Mutating a minibinder against the molybdopterin synthase catalytic subunit

A tryptophan on a beta strand is the landmark of this site on the molybdopterin synthase catalytic subunit from Chloracidobacterium. The site also includes a helix bearing methionines and basic side chains, and a long loop near the C-terminus. Every structure and outcome described here is a computational prediction, not a measurement.

Target sequence: MIEHLDNGDLVGIVAEPIETQAVVRQLVRECAGAVVTFEGVVRDNLHGRRTRHLDYEAYIPMAVKMLRRVAAEAHVKFPDIDRVALIHRIGRLHVSETSVLVVVTAAHRAVAFDACRFGIDRIKTTVPIWKHEYFEDGDVWVEGVRPSLP

Starting binder sequence: SEEEELEEAIRRFLRYMTKREKEKVKRLLKMLLKAIKKGEKKKAEEIKMALFIELKPAEKYAPEAYRIIMKQFAKNTERAAEIFLRVVEEVLRQ

Predicted starting complex, target first:
């Protein structure tokens, strides 16, 4: 469900395909001179293995709260932006489908790019959304080594 | 059992965290359990949010363990936190 915040921002966890152009139309006001959009899309590979599809899951009540927090942080850090949309899809996604959408509107492009980058980076590093990747050659997870551990 | 699976997932996950990160997780788990036992629901949610932020960076190194941990927190936060606290205390003694 996409939540409409009081300031016109949009946040949500959705099970259906993300309608990027519809979100952009809802956000753009006459004061905006720039729209920056980031879509995270499902790739056909990970770590040299071919991806069949993947499932996204979320701790939904907490994920929604954290999306609101990221939107609020974006306005604090970048006070010159106008509106932000932060939307993540969950469920089964196939190659080339959009998993996450970040949209920022602003009067000028520089702050719109900066805030959009901030938004996607904060989602990926804080929001409890995870994926289970299904490879064409099996679903065995290979645990990694964390580089640069002190 | 589900609890044995969770304990094993936590041990695997903790291998990918620094000592400083593990100490912070221990403190947050103690604070979380205290808030839950006092019935402070809003405070418990804020502490749980802080805990999840601390866990998230290690997900990419142990994604299956992360998934097991997160699903158990969703099912029963208090019990998951009790098990996690016991395991992280054991690991830190080493």
């Amino acid at each position: 469900m996409i939540e409409h915040l009081d300031n016109g921002d949009l946040v949500g966890i959705v099970a259906e395909p993300i309608e990027t152009q519809a979100v952009v139309r809802q956000l753009v006001r006459e004061c905006a001179g720039a729209v920056v959009t980031f879509e995270g899309v499902v790739r056909d590979n990970l770590h040299g293995r071919r991806t069949r599809h993947l499932d996204y899951e979320a701790y939904i009540p907490m994920a929604v709260k954290m999306l609101r927090r990221v939107a609020a942080e974006a306005h604090v850090k970048f006070p010159d932006i106008d509106r932000v949309a932060l939307i993540h899809r969950i469920g089964r996604l196939h190659v080339s489908e959009t998993s996450v959408l970040v949209v920022v509107t602003a009067a000028h492009r520089a702050v719109a790019f900066d805030a959009c980058r901030f938004g996607i980076d904060r989602i990926k590093t804080t929001v409890p959304i995870w994926k289970h990747e299904y490879f064409e050659d099996g679903d065995v997870w290979v645990e990694g080594v964390r580089p640069s551990l002190p | 059992s589900e609890e044995e699976e969770l304990e094993e997932a936590i041990r695997r996950f903790l291998r990918y965290m620094t000592k400083r990160e593990k100490e912070k997780v221990k403190r947050l788990l103690k604070m979380l359990l205290k808030a839950i036992k006092k019935g402070e629901k809003k405070k418990a949610e804020e502490i749980k949010m802080a805990l999840f932020i601390e866990l998230k960076p290690a997900e990419k190194y142990a994604p299956e363990a992360y998934r097991i941990i997160m699903k158990q927190f969703a099912k029963n936060t208090e019990r998951a936190a009790e098990i996690f606290l016991r395991v992280v205390e054991e690991v830190l003694r080493q």

The 94-residue binder meets the target mainly through two helices. Its third helix lies against target Met62, Met66 and the stretch from Thr125 to Ile129, while its fourth covers target Tyr59, Trp130 and Trp141. Each step mutates the baseline, meaning the best binder so far, and is judged against it.

Step 1. Problem: What does p.Arg12Phe do in the binder's first helix? Solution: The predicted effect is strongly negative. Arginine forms a salt bridge with target Glu143, which an uncharged ring cannot replace. That loss may be the cause, but the variant cannot be placed reliably on the target, so its contacts are unknown. The starting design remains the baseline.

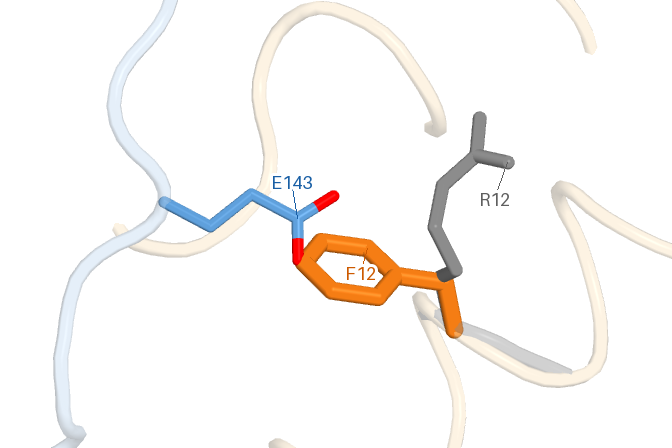
The site of p.Arg12Phe beside target Glu143, with the variant overlaid on the earlier pose, the old side chain gray, the new one orange and the target residue blue. Each close-up shows one of several predicted models, with close polar atoms joined by dashes; the text goes by what most predictions agree on, which may be fewer bonds.

Step 2. Problem: How does p.Tyr16Ala + p.Phe52Leu fare, removing rings from the first and third helices? Solution: It ranks far better and becomes the baseline. Binder Ala16 keeps a backbone hydrogen bond to target Arg146 but gives up tyrosine's bonds to Glu143 and Gly144. Binder Leu52 still touches target Tyr59 and Met62, though no longer Pro128. These losses do not explain the gain, and neither mutation can be credited alone.

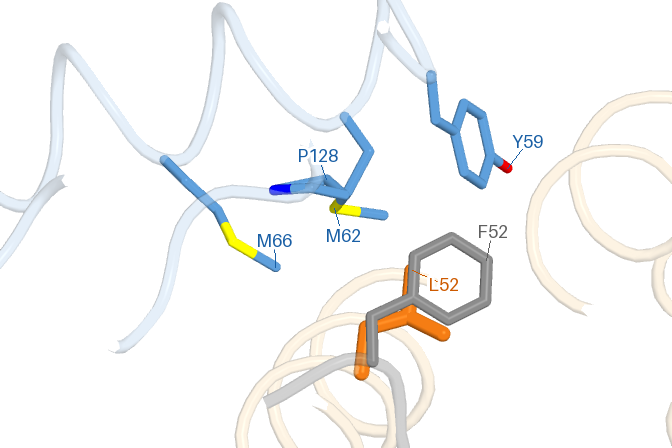
The site of p.Phe52Leu among target Tyr59, Met62, Met66 and Pro128.

Step 3. Problem: What follows when p.Glu45Leu removes a charge from the third helix? Solution: This is expected to reduce affinity sharply, so the baseline stands. Glutamate rests against target Lys65 and forms a salt bridge with it. Leucine cannot pair with that charge, which may be why no dependable binding pose emerges.

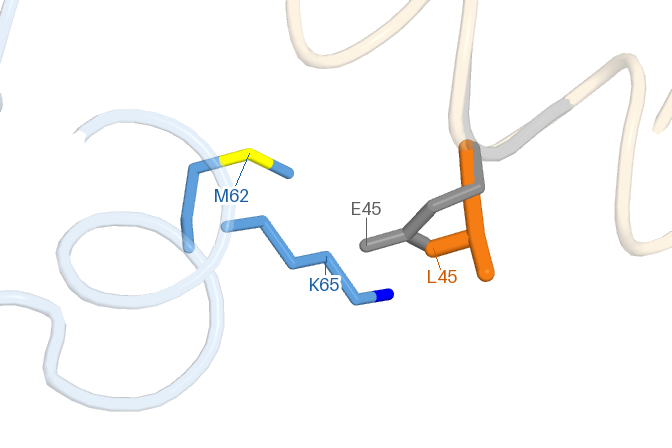
The p.Glu45Leu variant overlaid on the earlier pose, with target Met62 and Lys65.

Step 4. Problem: What about p.Glu45Asp, which keeps the charge on a shorter side chain? Solution: It also ranks far worse and is dropped. Aspartate retains the salt bridge to target Lys65 but no longer packs against it. Charge alone therefore seems insufficient, and glutamate's extra methylene probably supplies useful reach and contact.

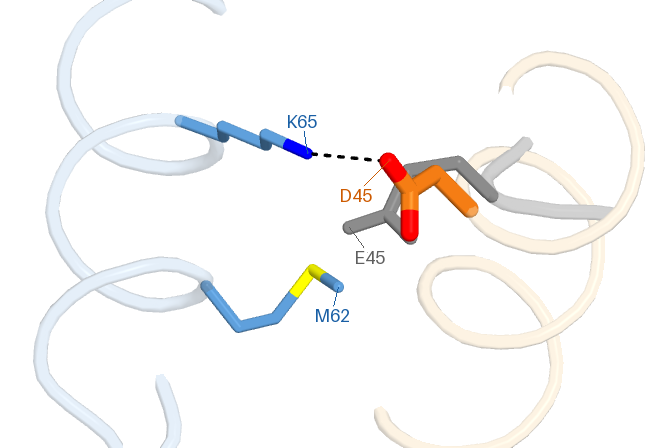
The p.Glu45Asp mutation beside target Met62 and Lys65.

Step 5. Problem: Where does p.Glu45Arg + p.Arg67Pro + p.Lys71Met rank? Solution: Far worse than the baseline, which is kept. No trustworthy pose results, so chemistry can only suggest causes. The new arginine would face the like charge of target Lys65. In the fourth helix, proline replaces a side chain resting on target Trp130 and may distort the backbone, while methionine cannot keep lysine's salt bridge to target Glu57.

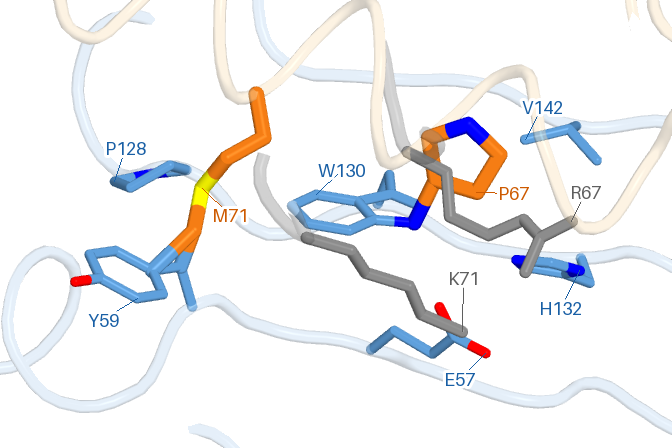
The sites of p.Arg67Pro + p.Lys71Met, with target residues including Glu57, Tyr59 and Trp130.

Step 6. Problem: What comes of enlarging two side chains with p.Leu52Phe + p.Tyr66Trp? Solution: The predicted effect is negative, and neither is retained. Binder position 52 still meets target Tyr59 and Met62, and position 66 still meets target Trp130. However, binder Ile53 leaves target Met66, and binder Lys56 loses its hydrogen bond to the backbone of target Val127. The added bulk may shift the third helix.

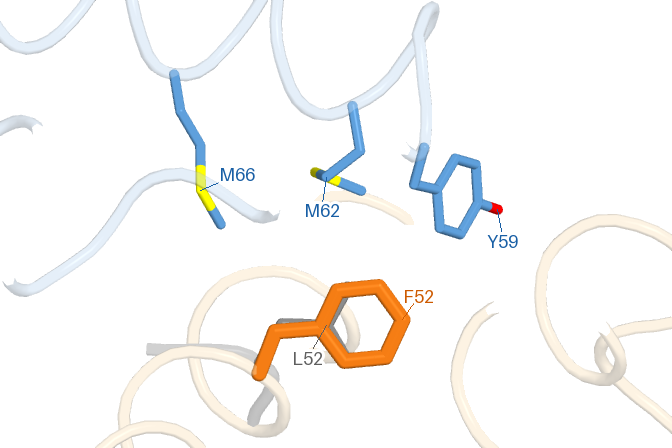
The p.Leu52Phe mutation with target Tyr59, Met62 and Met66.

Step 7. Problem: How does the design respond to p.Lys22Val + p.Arg67Gln? Solution: It ranks far worse, leaving the baseline unchanged. Binder Lys22, in the second helix, has no stable target contact, whereas binder Arg67 lies against target Trp130. That makes the arginine the likelier cause, though the two change together and the variant's placement is uncertain.

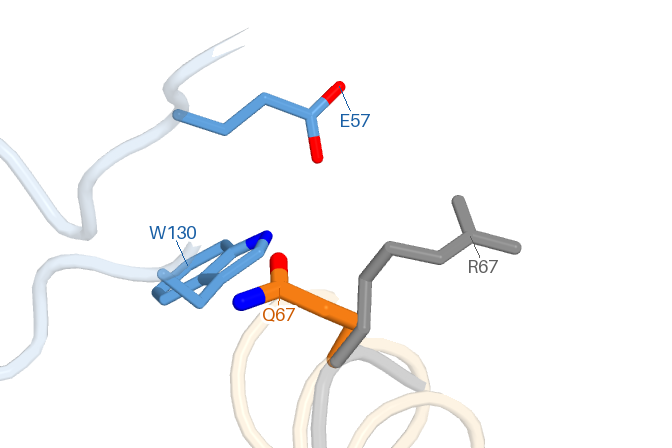
The site of p.Arg67Gln overlaid on the earlier pose, near target Glu57 and Trp130.

Step 8. Problem: What is the effect of p.Ala16Ser + p.Arg67Phe? Solution: The pair is expected to reduce affinity greatly and is set aside. Serine loses alanine's backbone hydrogen bond to target Arg146. Phenylalanine still covers target Trp130, but lacks the positive charge that can favor both an aromatic face and nearby target Glu57. Either change could be responsible.

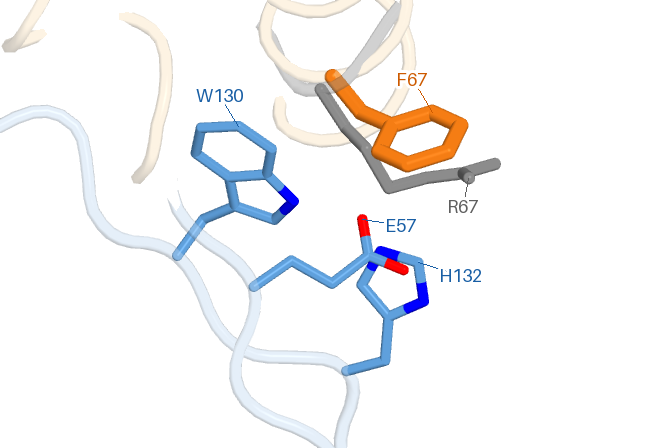
The p.Arg67Phe mutation among target Glu57, Trp130 and His132.

Step 9. Problem: What happens with p.Lys60Pro, late in the third helix? Solution: The predicted effect is positive, and proline joins the baseline. Lysine only grazes target Gly144, and proline only grazes Val142 and Gly144. Elsewhere, binder Lys48 gains packing against target Tyr59, binder Tyr66 reaches target Pro128, and binder Arg67 forms a salt bridge with target Glu57. Proline's restricted backbone may help seat these neighboring segments.

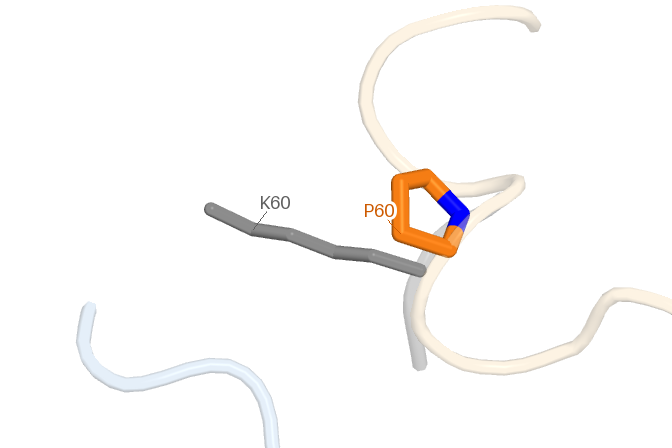
A close view of p.Lys60Pro, with no target residue near enough to draw.

Step 10. Problem: How does p.Lys48Glu + p.Leu52Val + p.Pro57Lys, all in the third helix, compare? Solution: It is expected to enhance affinity, and all three mutations are carried forward. Binder Glu48 keeps the hydrogen bond to target Tyr59 and the packing against Tyr59 and Met62. Binder Val52 stays on target Met62 and trades Tyr59 for Pro128, while binder Lys57 merely brushes target Arg146. This step cannot separate their contributions.

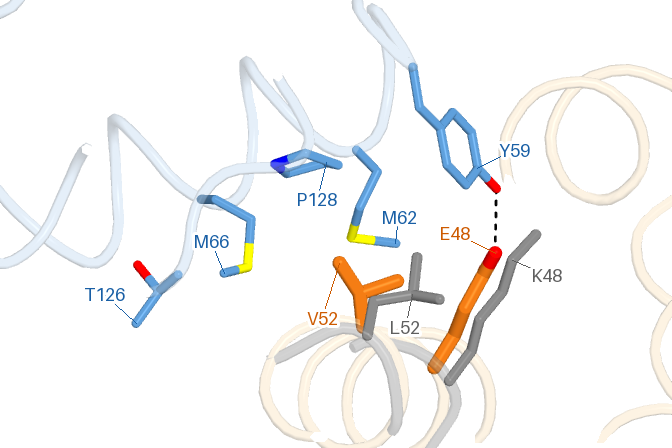
The sites of p.Lys48Glu + p.Leu52Val, with target residues including Tyr59, Met62 and Pro128.

Step 11. Problem: What does reversing one of those changes, p.Glu48Lys, reveal? Solution: The variant ranks worse, so glutamate helps in this setting and stays. Lysine keeps the hydrogen bond to target Tyr59 and the contact with Met62, but stops packing against the tyrosine. An acid may also be better suited to a target helix bearing Lys65 and Arg69.

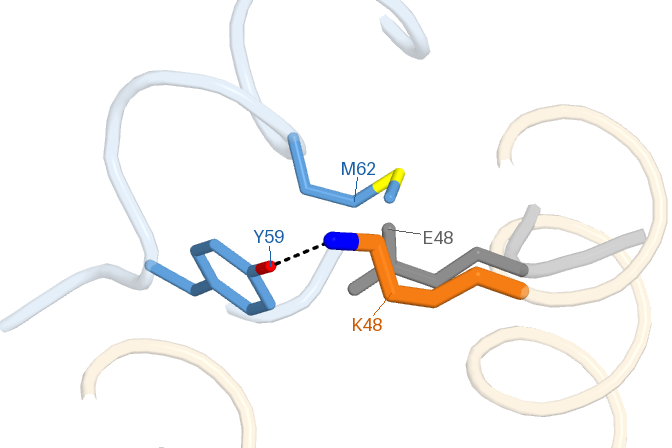
The p.Glu48Lys mutation beside target Tyr59 and Met62.

Step 12. Problem: Where does p.Ile53Glu + p.Tyr61Gln + p.Tyr66Phe land? Solution: It ranks worse and is not kept. Binder Glu53 gains salt bridges to target Arg69 and Arg122 but loses isoleucine's contact with Met66. Binder Gln61 abandons the target loop from Gly144 to Arg146, and binder Ala16 and Glu21 also release that arginine. Binder Phe66 keeps target Trp130 and adds Pro128. The new contacts apparently fail to make up for the old.

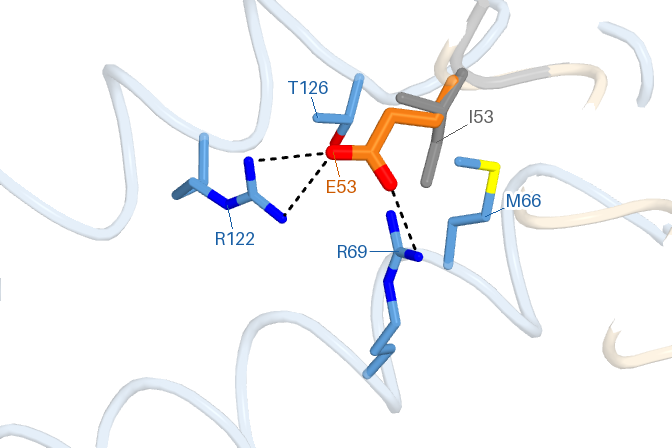
The p.Ile53Glu mutation among target Met66, Arg69, Arg122 and Thr126.

Step 13. Problem: What does p.Tyr61Trp do at the end of the third helix? Solution: The predicted effect is neutral, so tyrosine stays. Both rings lie against target Val145 and Arg146, with tryptophan exchanging Gly144 for Pro147. This target loop seems to accept either broad aromatic surface.

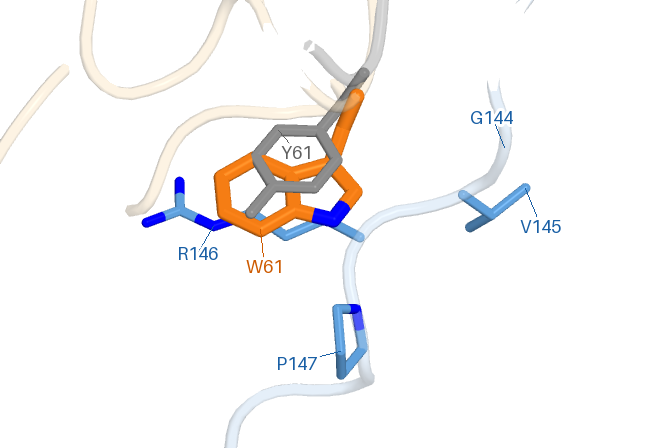
The p.Tyr61Trp mutation along target Gly144, Val145, Arg146 and Pro147.

Step 14. Problem: How does p.Met17Tyr + p.Glu64Asp fare, altering a loop and the fourth helix? Solution: It ranks about the same, and the baseline holds. Neither new side chain contacts the target steadily, whereas binder Glu64 rests on target Trp141. Binder Ala16 and Glu21 lose their bonds to target Arg146, while binder Thr77 gains a hydrogen bond to target Tyr59. The lost contacts may be dispensable, or the gain may offset them.

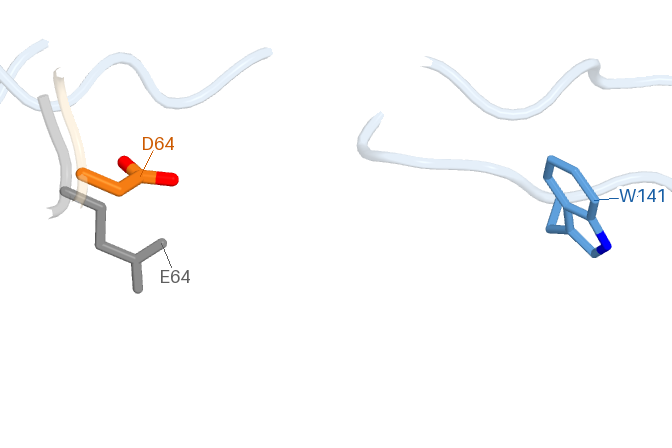
The p.Glu64Asp mutation beside target Trp141.

Step 15. Problem: What results from p.Glu48Leu + p.Pro60Lys + p.Glu64Arg? Solution: The set is expected to reduce affinity and is dropped. Binder Leu48 keeps target Met62 but loses Tyr59 entirely. Binder Lys60 finds no stable partner, and binder Arg64 only skims target Trp141. Steps 9 and 11 favor the proline and the position 48 glutamate removed here, so both losses plausibly contribute.

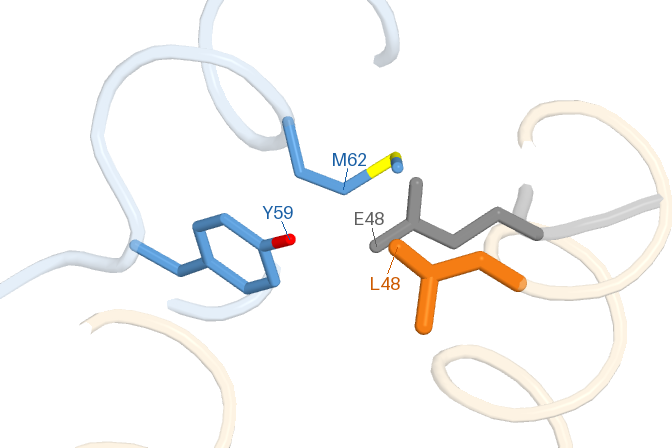
The p.Glu48Leu mutation with target Tyr59 and Met62.

Step 16. Problem: How does p.Thr18Gln + p.Pro60His + p.Pro63Tyr compare? Solution: The predicted effect is negative, and the baseline is retained. Binder His60 adds a backbone hydrogen bond with target Gly144. However, binder Gln18 loses target Leu149, and binder Tyr63 keeps target Glu143 but loses Trp141. Removing two prolines may also loosen the junction between the third and fourth helices.

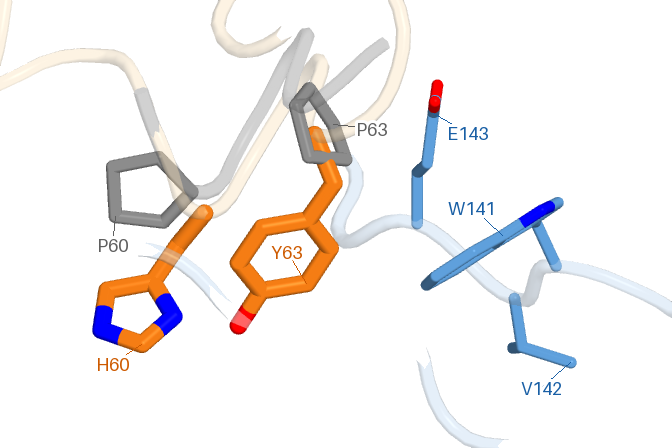
The sites of p.Pro60His + p.Pro63Tyr near target Trp141, Val142 and Glu143.

Step 17. Problem: What comes of adding two rings with p.Glu21Tyr + p.Met70Phe? Solution: The variant ranks worse and is left behind. In the fourth helix, binder Phe70 keeps target Trp130 and adds Tyr59. In the second, binder Tyr21 loses the salt bridge to target Arg146, and the bond from binder Ala16 goes too. Step 14 loses those same bonds without penalty, so they may not explain this result.

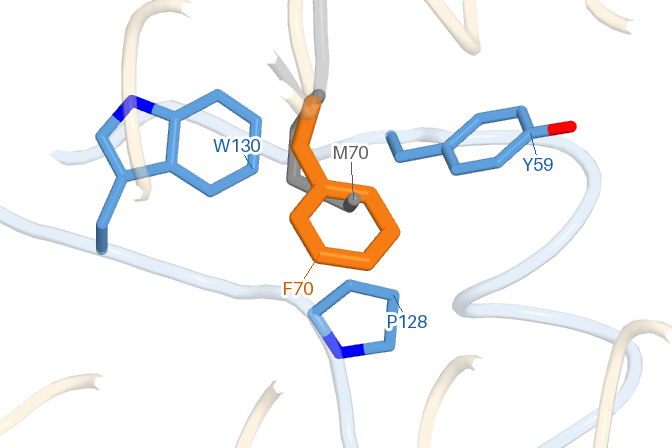
The p.Met70Phe mutation among target Tyr59, Pro128 and Trp130.

Step 18. Problem: What is the effect of p.Glu48Tyr + p.Ile53Gln + p.Tyr66Phe? Solution: The predicted effect is strongly negative, and none is adopted. Binder Tyr48 lies against target Tyr59 without the hydrogen bond, binder Gln53 loses target Met66, and binder Phe66 stays on target Trp130. Binder Met49 also leaves target Met62, Lys65 and Arg69. This suggests a displaced third helix, for which new salt bridges to target Arg69 do not compensate.

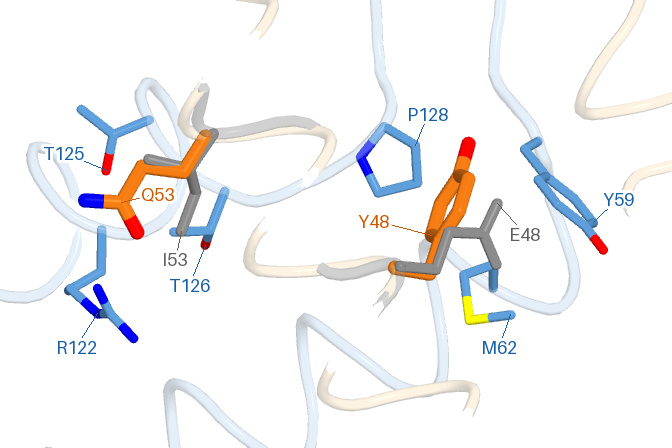
The sites of p.Glu48Tyr + p.Ile53Gln, with the old binder overlaid on the new pose, near target residues including Tyr59, Met62 and Thr126.

The best design overall comes from step 10 and ranks far better than the start, with a confidently predicted interface. Relative to the start, it carries p.Tyr16Ala + p.Lys48Glu + p.Phe52Val + p.Pro57Lys + p.Lys60Pro.

Final binder sequence: SEEEELEEAIRRFLRAMTKREKEKVKRLLKMLLKAIKKGEKKKAEEIEMALVIELKKAEPYAPEAYRIIMKQFAKNTERAAEIFLRVVEEVLRQ

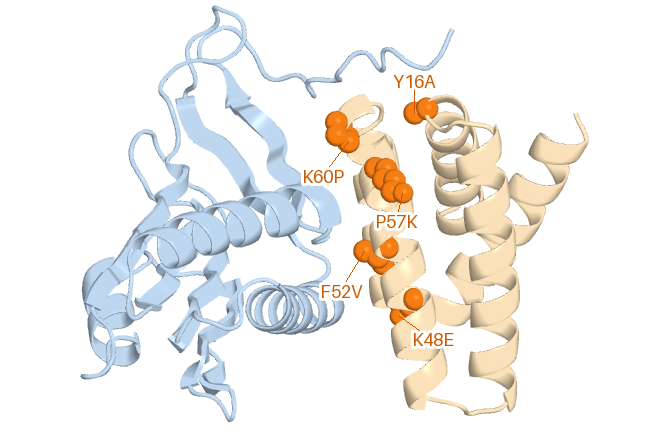
The whole final complex, with the target pale blue, the binder pale orange and side chains that differ from the start as orange spheres.

Against this target, the predictions favor a third helix that combines acids with compact hydrophobic packing. Single mutations support glutamate at binder position 45, facing target Lys65, glutamate over lysine at 48, facing target Tyr59, and proline at 60. Binder Met49, Val52 and Ile53 cover the patch around target Met62 and Met66, while binder Lys56 hydrogen bonds to the target backbone. The preference for a smaller side chain at 52 rests only on combined mutations.

The favored designs also place tyrosine or tryptophan at binder position 61 against the target's C-terminal loop. They surround target Trp130 with binder Tyr66, Arg67 and Met70, and pair target Glu57 with binder Arg67 and Lys71. In the first helix, they carry Ala16 and retain Arg12, although that arginine has no steady contact in the final model.

The predictions argue against shortening or neutralizing binder Glu45 and against phenylalanine at 12. With less certainty, since other mutations accompany them, they disfavor replacing binder Arg67 or making position 53 polar. Added salt bridges are no sure gain where hydrophobic packing is lost in exchange.